# Designing a minibinder against a Megasphaera TetR-family regulator

A tryptophan, with its broad aromatic ring, is the landmark of this site on a TetR-family transcriptional regulator from Megasphaera. Around it lies a mostly helical surface that mixes hydrophobic and charged side chains. The binder is a three-helix protein of 63 residues.

Target sequence: MTKGEETKEKIIRQAAGLFWAKGYTATGVQDVLTAAGVTKGSFYFYFKSKKDVGFAAADFYETQVLGMMEGFAAREGTWESFIRSVVSVMIEEAEAGHFYGCPFSVLGMEIAFTEPDLAKAFLQGLEKIRALFQKVLLRSGIAEGQAESASRFLMTAYEGYLLQYRLSKDIQWLRSMRDDLAGMKLSASRP

Starting binder: MFKLVMYYYAMKYLILRKKSGESAEVLLEKTLAELDERLKKQGYDEEERKEIKQEMVDYVKRQ

Folding the sequences together gives this model.
């Protein structure tokens, strides 16, 4: 990786952190320049606009979140163990003061009607999470005909807990999330 | 958030530790090197990479 590529990735990482913590609209290019330690000229060499950085941030969130989840999915044999591991990371990050909820839904909802093409990129991130939930549920024994709807329900609950956490900053929402999502009975089988 | 890829490498290590004939110490060093290269490509400085790598070590030891 060249020096220029490292600078570009640093800009993306710093912008993604600011967007997640304080919002897309509230984050100006100058804020990103300051956080990344780069000049305006250097920034515009890599990105035409804040919106271009927004798309790059969406890709960055996907790499981080899906990378973690895929790692746990590869190791954990059940839905219960998978989702407990995922939410335990959120609890640890929240205890350290580094967790602001779901970046995809938070940013997507903010800009859904003002920047719809960028909001679509965040929505695609949510769909990738749902698809991974479905895959893990199938391997855990959920009937194929039920796995998609179960994944949508769990994705909705997942987002609901994270919304409550973001609004309240009360970590108990994450602890409840871990127990509730892991303990949910999702069997479609009725012998 | 921005150290979540650490967990990908942590899980890779834990999977390999169960299945590989190599020692746990050698495997951990290999996966930490992979994590370091990934973090370097994401623009993390040397001190940030040291901290994240130590966090991976601490995490896998708790597992």
């Amino acid at each position: 990786m060249t020096k220029g590529e490292e600078t570009k990735e640093k800009i993306i990482r710093q912008a993604a952190g600011l967007f997640w913590a304080k919002g897309y609209t509230a984050t100006g290019v100058q804020d990103v320049l300051t956080a990344a330690g780069v000049t305006k000229g250097s920034f515009y060499f890599y990105f035409k606009s804040k919106k271009d950085v927004g798309f790059a941030a969406a890709d960055f969130y996907e790499t981080q979140v899906l990378g973690m989840m895929e790692g746990f999915a590869a190791r954990e044999g059940t839905w219960e163990s998978f989702i407990r591991s995922v939410v335990s990371v959120m609890i640890e990050e929240a205890e350290a003061g580094h967790f602001y909820g779901c970046p995809f839904s938070v940013l997507g909802m903010e800009i859904a009607f003002t920047e719809p093409d960028l909001a679509k990129a965040f929505l695609q991130g949510l769909e990738k999470i749902r698809a991974l939930f479905q895959k893990v549920l199938l391997r855990s024994g959920i009937a194929e005909g039920q796995a998609e709807s179960a994944s949508r329900f769990l994705m909705t609950a997942y987002e609901g807990y994270l919304l409550q956490y973001r609004l309240s900053k009360d970590i108990q929402w994450l602890r409840s999330m871990r127990d509730d999502l892991a303990g949910m009975k999702l069997s479609a089988s009725r012998p | 958030m921005f150290k979540l890829v650490m967990y990908y490498y942590a899980m890779k290590y834990l999977i390999l530790r169960k299945k590989s004939g190599e020692s746990a110490e050698v495997l951990l060093e290999k996966t930490l090197a992979e994590l370091d290269e990934r973090l370097k490509k994401q623009g993390y400085d040397e001190e940030e990479r040291k901290e994240i790598k130590q966090e991976m070590v601490d995490y896998v030891k708790r597992q």

All structures and outcomes here are computed predictions, untested in the laboratory. Each round makes substitutions in the parent sequence, meaning the best binder so far, and is compared with it.

## Round 1

Q: Binder L4 lies against target Q64, V65 and M68, L14 rests on target R75, and E55 sits near the like-charged target E93. What does L4→Q/L14→F/E55→V do?

A: It is predicted to be highly damaging, and the model cannot place the binder reliably. A polar glutamine probably suits V65 and M68 poorly, although the other substitutions may contribute.

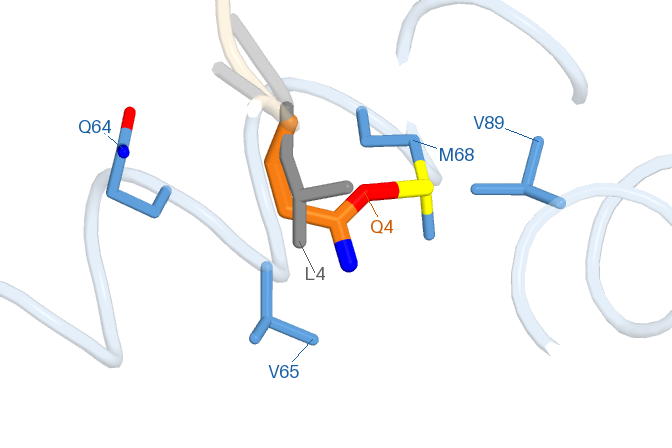
L4→Q beside target Q64, V65 and M68, with the old side chain gray, the new one orange and target residues blue. Dashes in these pictures mark polar contacts in a single prediction; the discussion ignores those that don't recur across predictions.

## Round 2

Q: Binder M11 contacts target G71, F72 and R75, K40 grazes target M1 and E6, and Y44 leans on target R13. How does M11→Y/K40→P/Y44→N fare?

A: Severe damage is predicted, with no dependable pose. Tyrosine may crowd position 11, proline may disrupt helix 2, and asparagine offers R13 less surface.

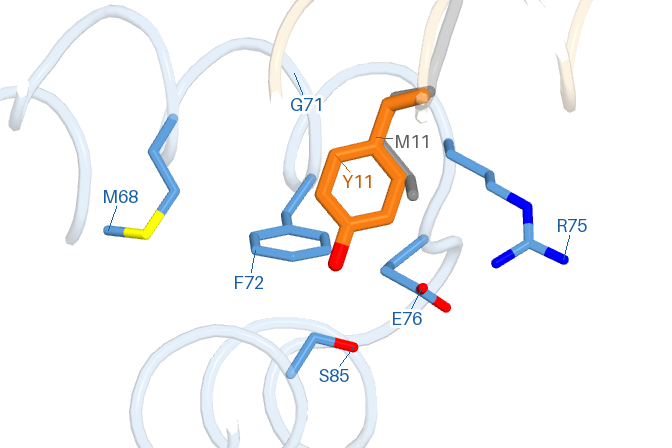
M11→Y overlaid on the parent's pose, near target G71, F72 and R75.

## Round 3

Q: Target R13 forms a hydrogen bond with the backbone of binder G43 and a salt bridge with binder E48. What follows from G43→A/E48→K?

A: The pair is predicted to be damaging. A43 keeps the hydrogen bond and adds contact with target E6 and K10, but K48 finds no lasting partner. Replacing a salt bridge to arginine with a like charge is the likelier cost.

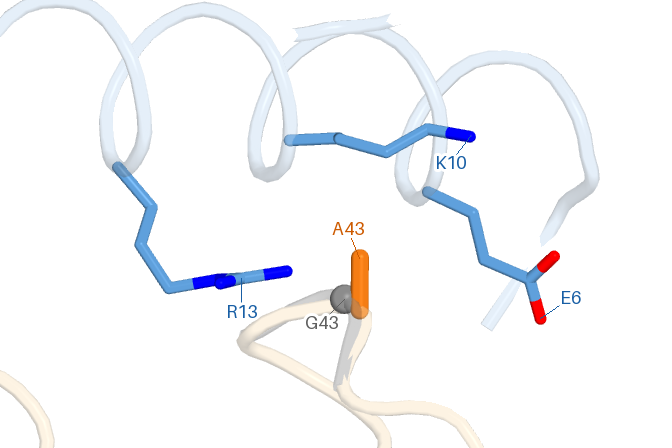
G43→A with target E6, K10 and R13.

## Round 4

Q: Binder L4 touches target Q64, V65 and M68, while Q42 only skims the region around target R13. What is the effect of L4→F/Q42→D?

A: This is predicted to be advantageous, and it becomes the parent sequence. F4 keeps the backbone hydrogen bond to target Q64 and the contact with M68, and now reaches W20, V89 and E93. D42 makes only glancing contacts, so the larger ring covering more hydrophobic surface is the more plausible explanation.

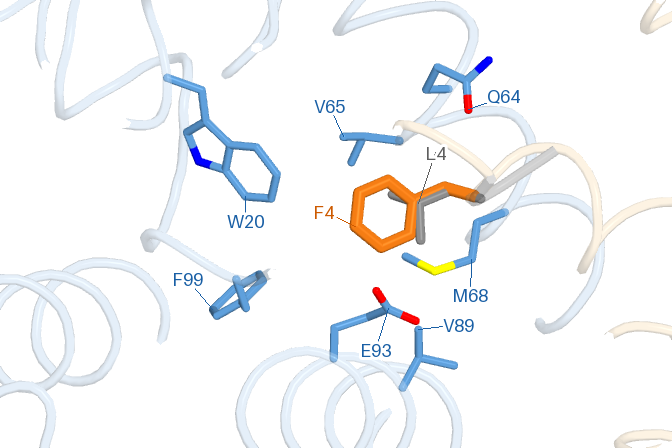
L4→F among target W20, Q64, M68, V89 and E93.

## Round 5

Q: Binder F4 sits against target W20, M68 and V89, V5 touches target Q64, and E48 pairs with target R13. What happens with F4→K/V5→F/E48→K?

A: The prediction is heavily damaging, and the binder's placement becomes uncertain. Lysine would bring a charge into a hydrophobic patch at position 4 and remove the salt bridge at 48. The effect of F5 cannot be separated from these.

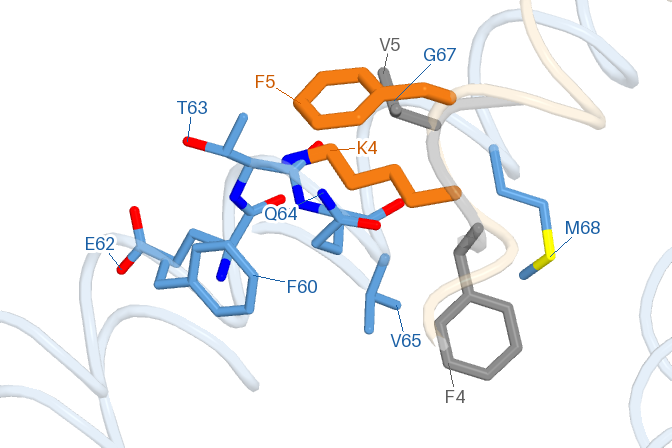
F4→K/V5→F superimposed on the parent's pose, near target Q64, V65 and M68.

## Round 6

Q: In the parent sequence, binder M1 has no stable contact and K40 just brushes target M1. What comes of M1→E/K40→R?

A: The substitutions are predicted to be advantageous and are carried forward. Binder E1 forms a salt bridge with target R13 and a backbone hydrogen bond with H98, while binder R40 pairs with target E6. Binder F2 also shifts, leaving target A16, F60 and Y61 for M68, V89 and E93. Both the charge pairing and the repacking may help.

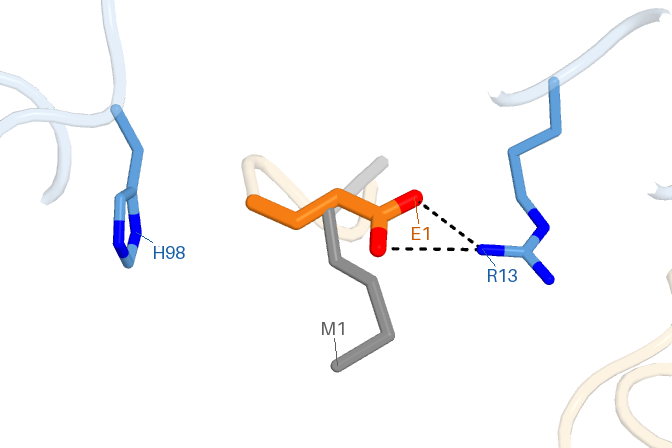
M1→E with target R13 and H98.

## Round 7

Q: Binder F2 now nestles among target W20, M68, V89, E93, H98 and F99, and R62 pairs with target E92. How does F2→R/R62→H turn out?

A: It is predicted to be strongly damaging, leaving no trustworthy pose. Arginine probably fits the largely hydrophobic pocket badly, even with E93 nearby. Histidine, being shorter and mostly neutral, is also unlikely to preserve the salt bridge.

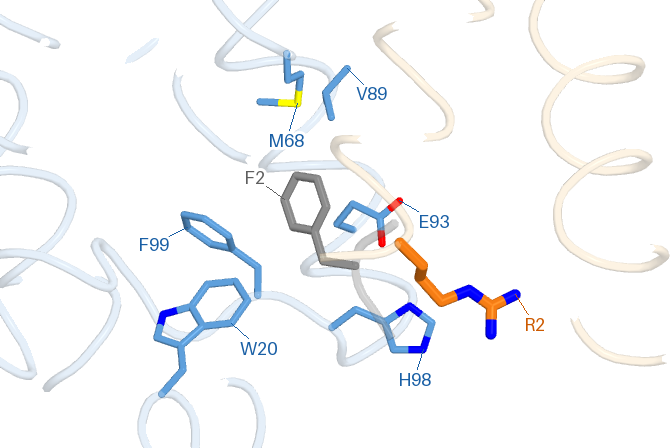
F2→R laid onto the parent's pose, among target W20, M68, V89 and F99.

## Round 8

Q: Binder F2 and F4 share target W20 and M68, and D42 has a backbone hydrogen bond to target R13 while lying near the like-charged E9. What does F2→Q/F4→S/D42→M bring?

A: The model predicts a highly damaging result and settles on no clear pose. Exchanging both rings for polar groups presumably strips away the hydrophobic center of the interface, outweighing any relief of repulsion at position 42.

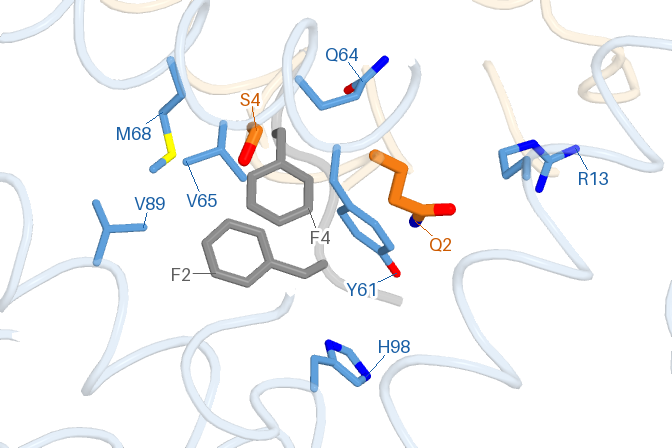
F2→Q/F4→S overlaid on the parent's pose, near target Y61, V65, M68 and V89.

## Round 9

Q: Binder F2 occupies the pocket by target W20, and binder Q63 makes faint contact with target R75. What is the result of F2→H/Q63→R?

A: This pair is predicted to be very damaging, with no reliable placement. Histidine retains a ring, but a smaller and more polar one that may fill the pocket poorly. R63 could also be repelled by target R75.

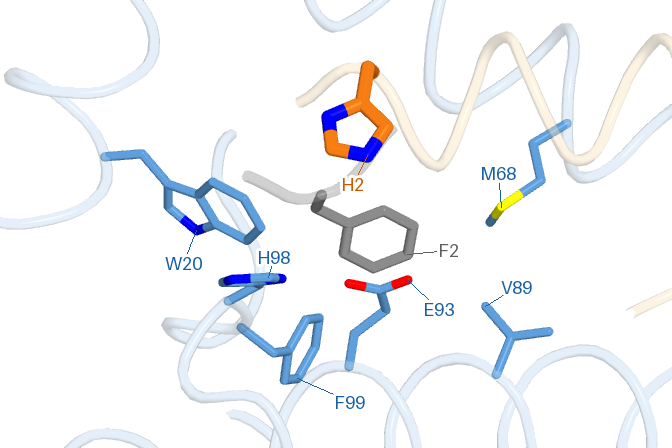
F2→H superimposed on the parent's pose, with target W20, M68, V89 and F99.

## Round 10

Q: Binder M11 lies over target G71, F72 and R75, while R38 scarcely reaches target T63 and Q64. How does M11→Y/R38→H compare?

A: It is predicted to be severely damaging, and the pose is unresolved. Tyrosine at 11 has now fared badly with different companions, which suggests that a bulky, rigid ring does not fit against this target helix. It is not tested alone, however.

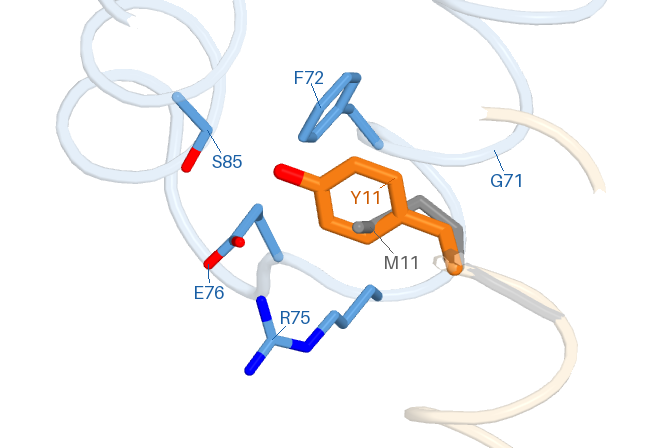
M11→Y laid onto the parent's pose, beside target G71, F72 and R75.

## Round 11

Q: Along binder helix 1, V5 has a backbone hydrogen bond to target Q64, Y8 covers target G67, and M11 meets target G71, F72 and R75. What does V5→L/Y8→Q/M11→N do?

A: The set is predicted to be advantageous and gives the new parent sequence. L5 rests against Q64, and Q8 stays on G67. N11 still touches G71 and F72 and forms a hydrogen bond to R75, as binder Q63 now does too. A compact polar group may suit the edge of this arginine, though the gain belongs to the set as a whole.

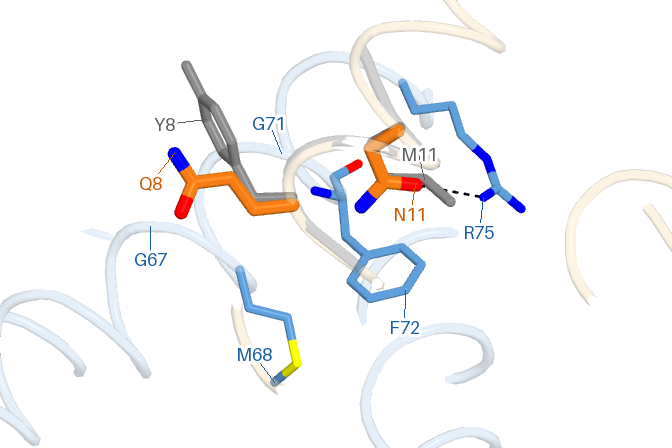
Y8→Q/M11→N along target G67, G71, F72 and R75.

## Round 12

Q: Binder F2 contacts target W20, M68, V89, E93 and F99, Q8 lies on target G67, and Q63 has a hydrogen bond to target R75. What follows from F2→H/Q8→H/Q63→E?

A: A strongly damaging effect is predicted. H8 gains a hydrogen bond to the G67 backbone and E63 a salt bridge to R75, but H2 touches only W20. Binder E1 also loses its bonds to target R13 and H98. The added polar contacts apparently cannot make up for a loosened N-terminus.

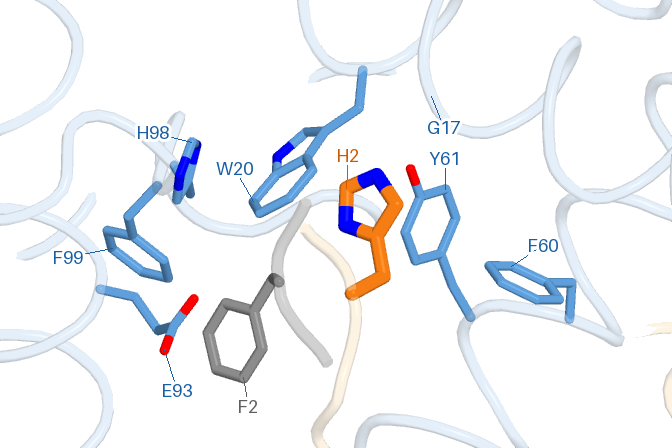
F2→H with target W20, E93, H98 and F99.

## Round 13

Q: On binder helix 2, R40 pairs with target E6 and K41 touches target M1. What is the effect of R40→I/K41→R?

A: It is predicted to be tolerated, with essentially no change, so the parent sequence stays. R41 keeps the contact with M1, while I40 hardly reaches E6. That salt bridge seems dispensable, hinting that the gain in round 6 owes more to the binder's N-terminus.

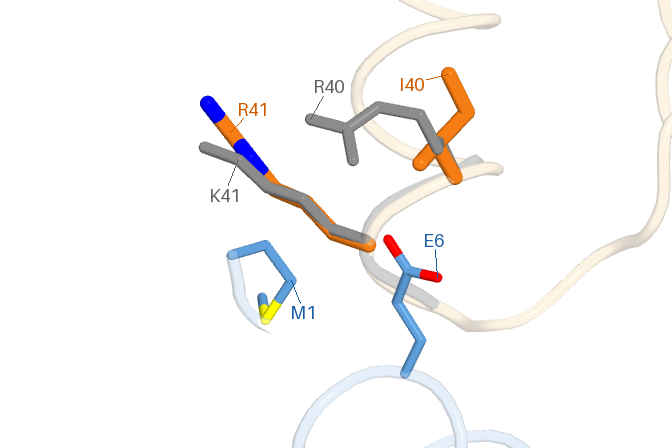
R40→I/K41→R beside target M1 and E6.

## Round 14

Q: Binder F2 lies in the pocket between target W20 and V89, F4 spans target W20, Y61, Q64, V65 and M68, and K41 touches target M1. How does F2→H/F4→Y/K41→Q fare?

A: The combination is predicted to be highly damaging. H2 holds no consistent contact, and Y4 leaves W20 and Y61 while picking up V89. Q41 still touches M1. New bonds from binder K3 to target E93 and from binder Y7 to target E92 appear not to offset the loss of both rings from W20.

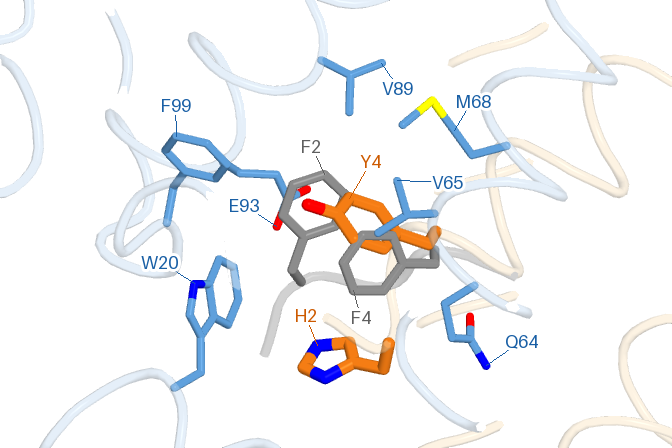
F2→H/F4→Y among target W20, V65, M68 and V89.

## Round 15

Q: Binder L5 rests on target Q64, and D42 has a backbone hydrogen bond to target R13 while sitting close to E9. What happens with L5→H/D42→T?

A: The prediction is damaging. H5 adds a hydrogen bond to Q64, and binder K3 pairs with target E93, but T42 only grazes R13. Losing that backbone bond, and an acid near the arginine, may cost more than escaping E9 gains.

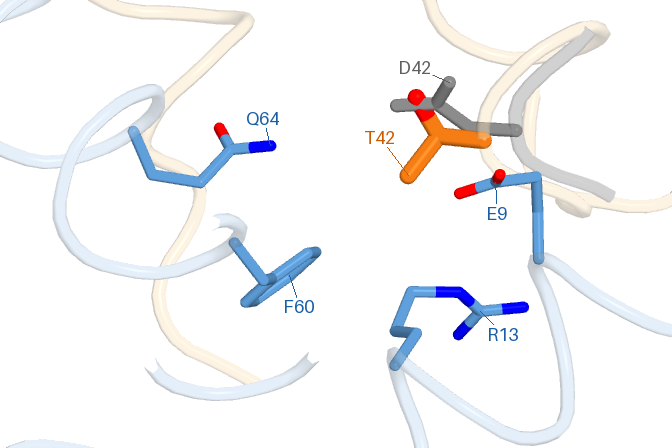
D42→T near target E9 and R13.

## Round 16

Q: Binder F2 fills the pocket at target W20, Y44 leans on target R13, and Y59 lightly touches target F72, R75, V89 and E92. What comes of F2→L/Y44→W/Y59→M?

A: It is predicted to be severely damaging, and no convincing pose emerges. Hydrophobicity alone may not replace the flat ring at position 2, though either tyrosine substitution could also be responsible.

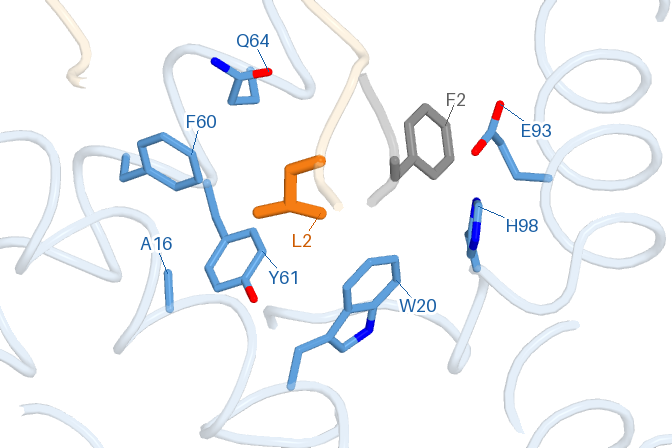
F2→L overlaid on the parent's pose, near target W20, F60 and Y61.

## What the target wants

The best design is the one from round 11, carrying M1→E/L4→F/V5→L/Y8→Q/M11→N/K40→R/Q42→D. It is predicted to be far better than the starting binder, and its interface is modelled with confidence.

Final binder: EFKFLMYQYANKYLILRKKSGESAEVLLEKTLAELDERLRKDGYDEEERKEIKQEMVDYVKRQ

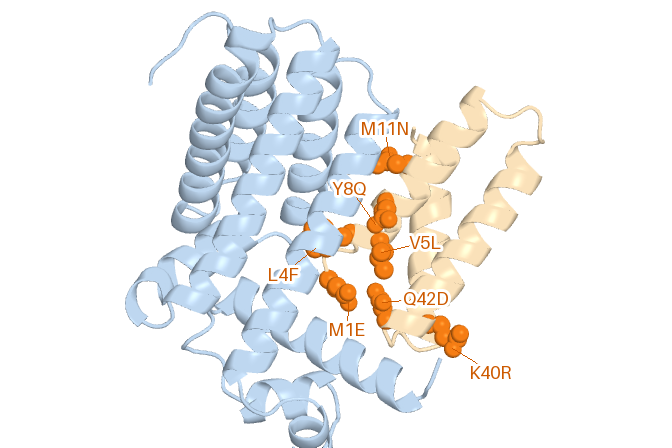
The final complex, with the target pale blue, the binder pale orange and side chains that differ from the start as orange spheres.

Above all, the predictions favor phenylalanines at binder positions 2 and 4, together covering target W20, Y61, V65, M68, V89 and F99. Binder Y7 extends this patch over M68 and V89. Further along helix 1, they favor a compact hydrogen-bonding residue at 11 facing target R75, with L14 and I15 resting on that arginine.

Polar contacts frame this center. The favored design meets target R13 with an acid at binder position 1, the backbone at 42 and 43, and the ring of Y44. Binder R62 pairs with target E92, and binder Q63 bonds to target R75. Positions 40 and 41 appear more permissive.

The predictions argue against polar or charged residues at 2 and 4, leucine at 2, tyrosine at 11 and lysine at 48, although each is tried only alongside other substitutions. In these models, extra hydrogen bonds and salt bridges do not rescue a design that loses its aromatic packing.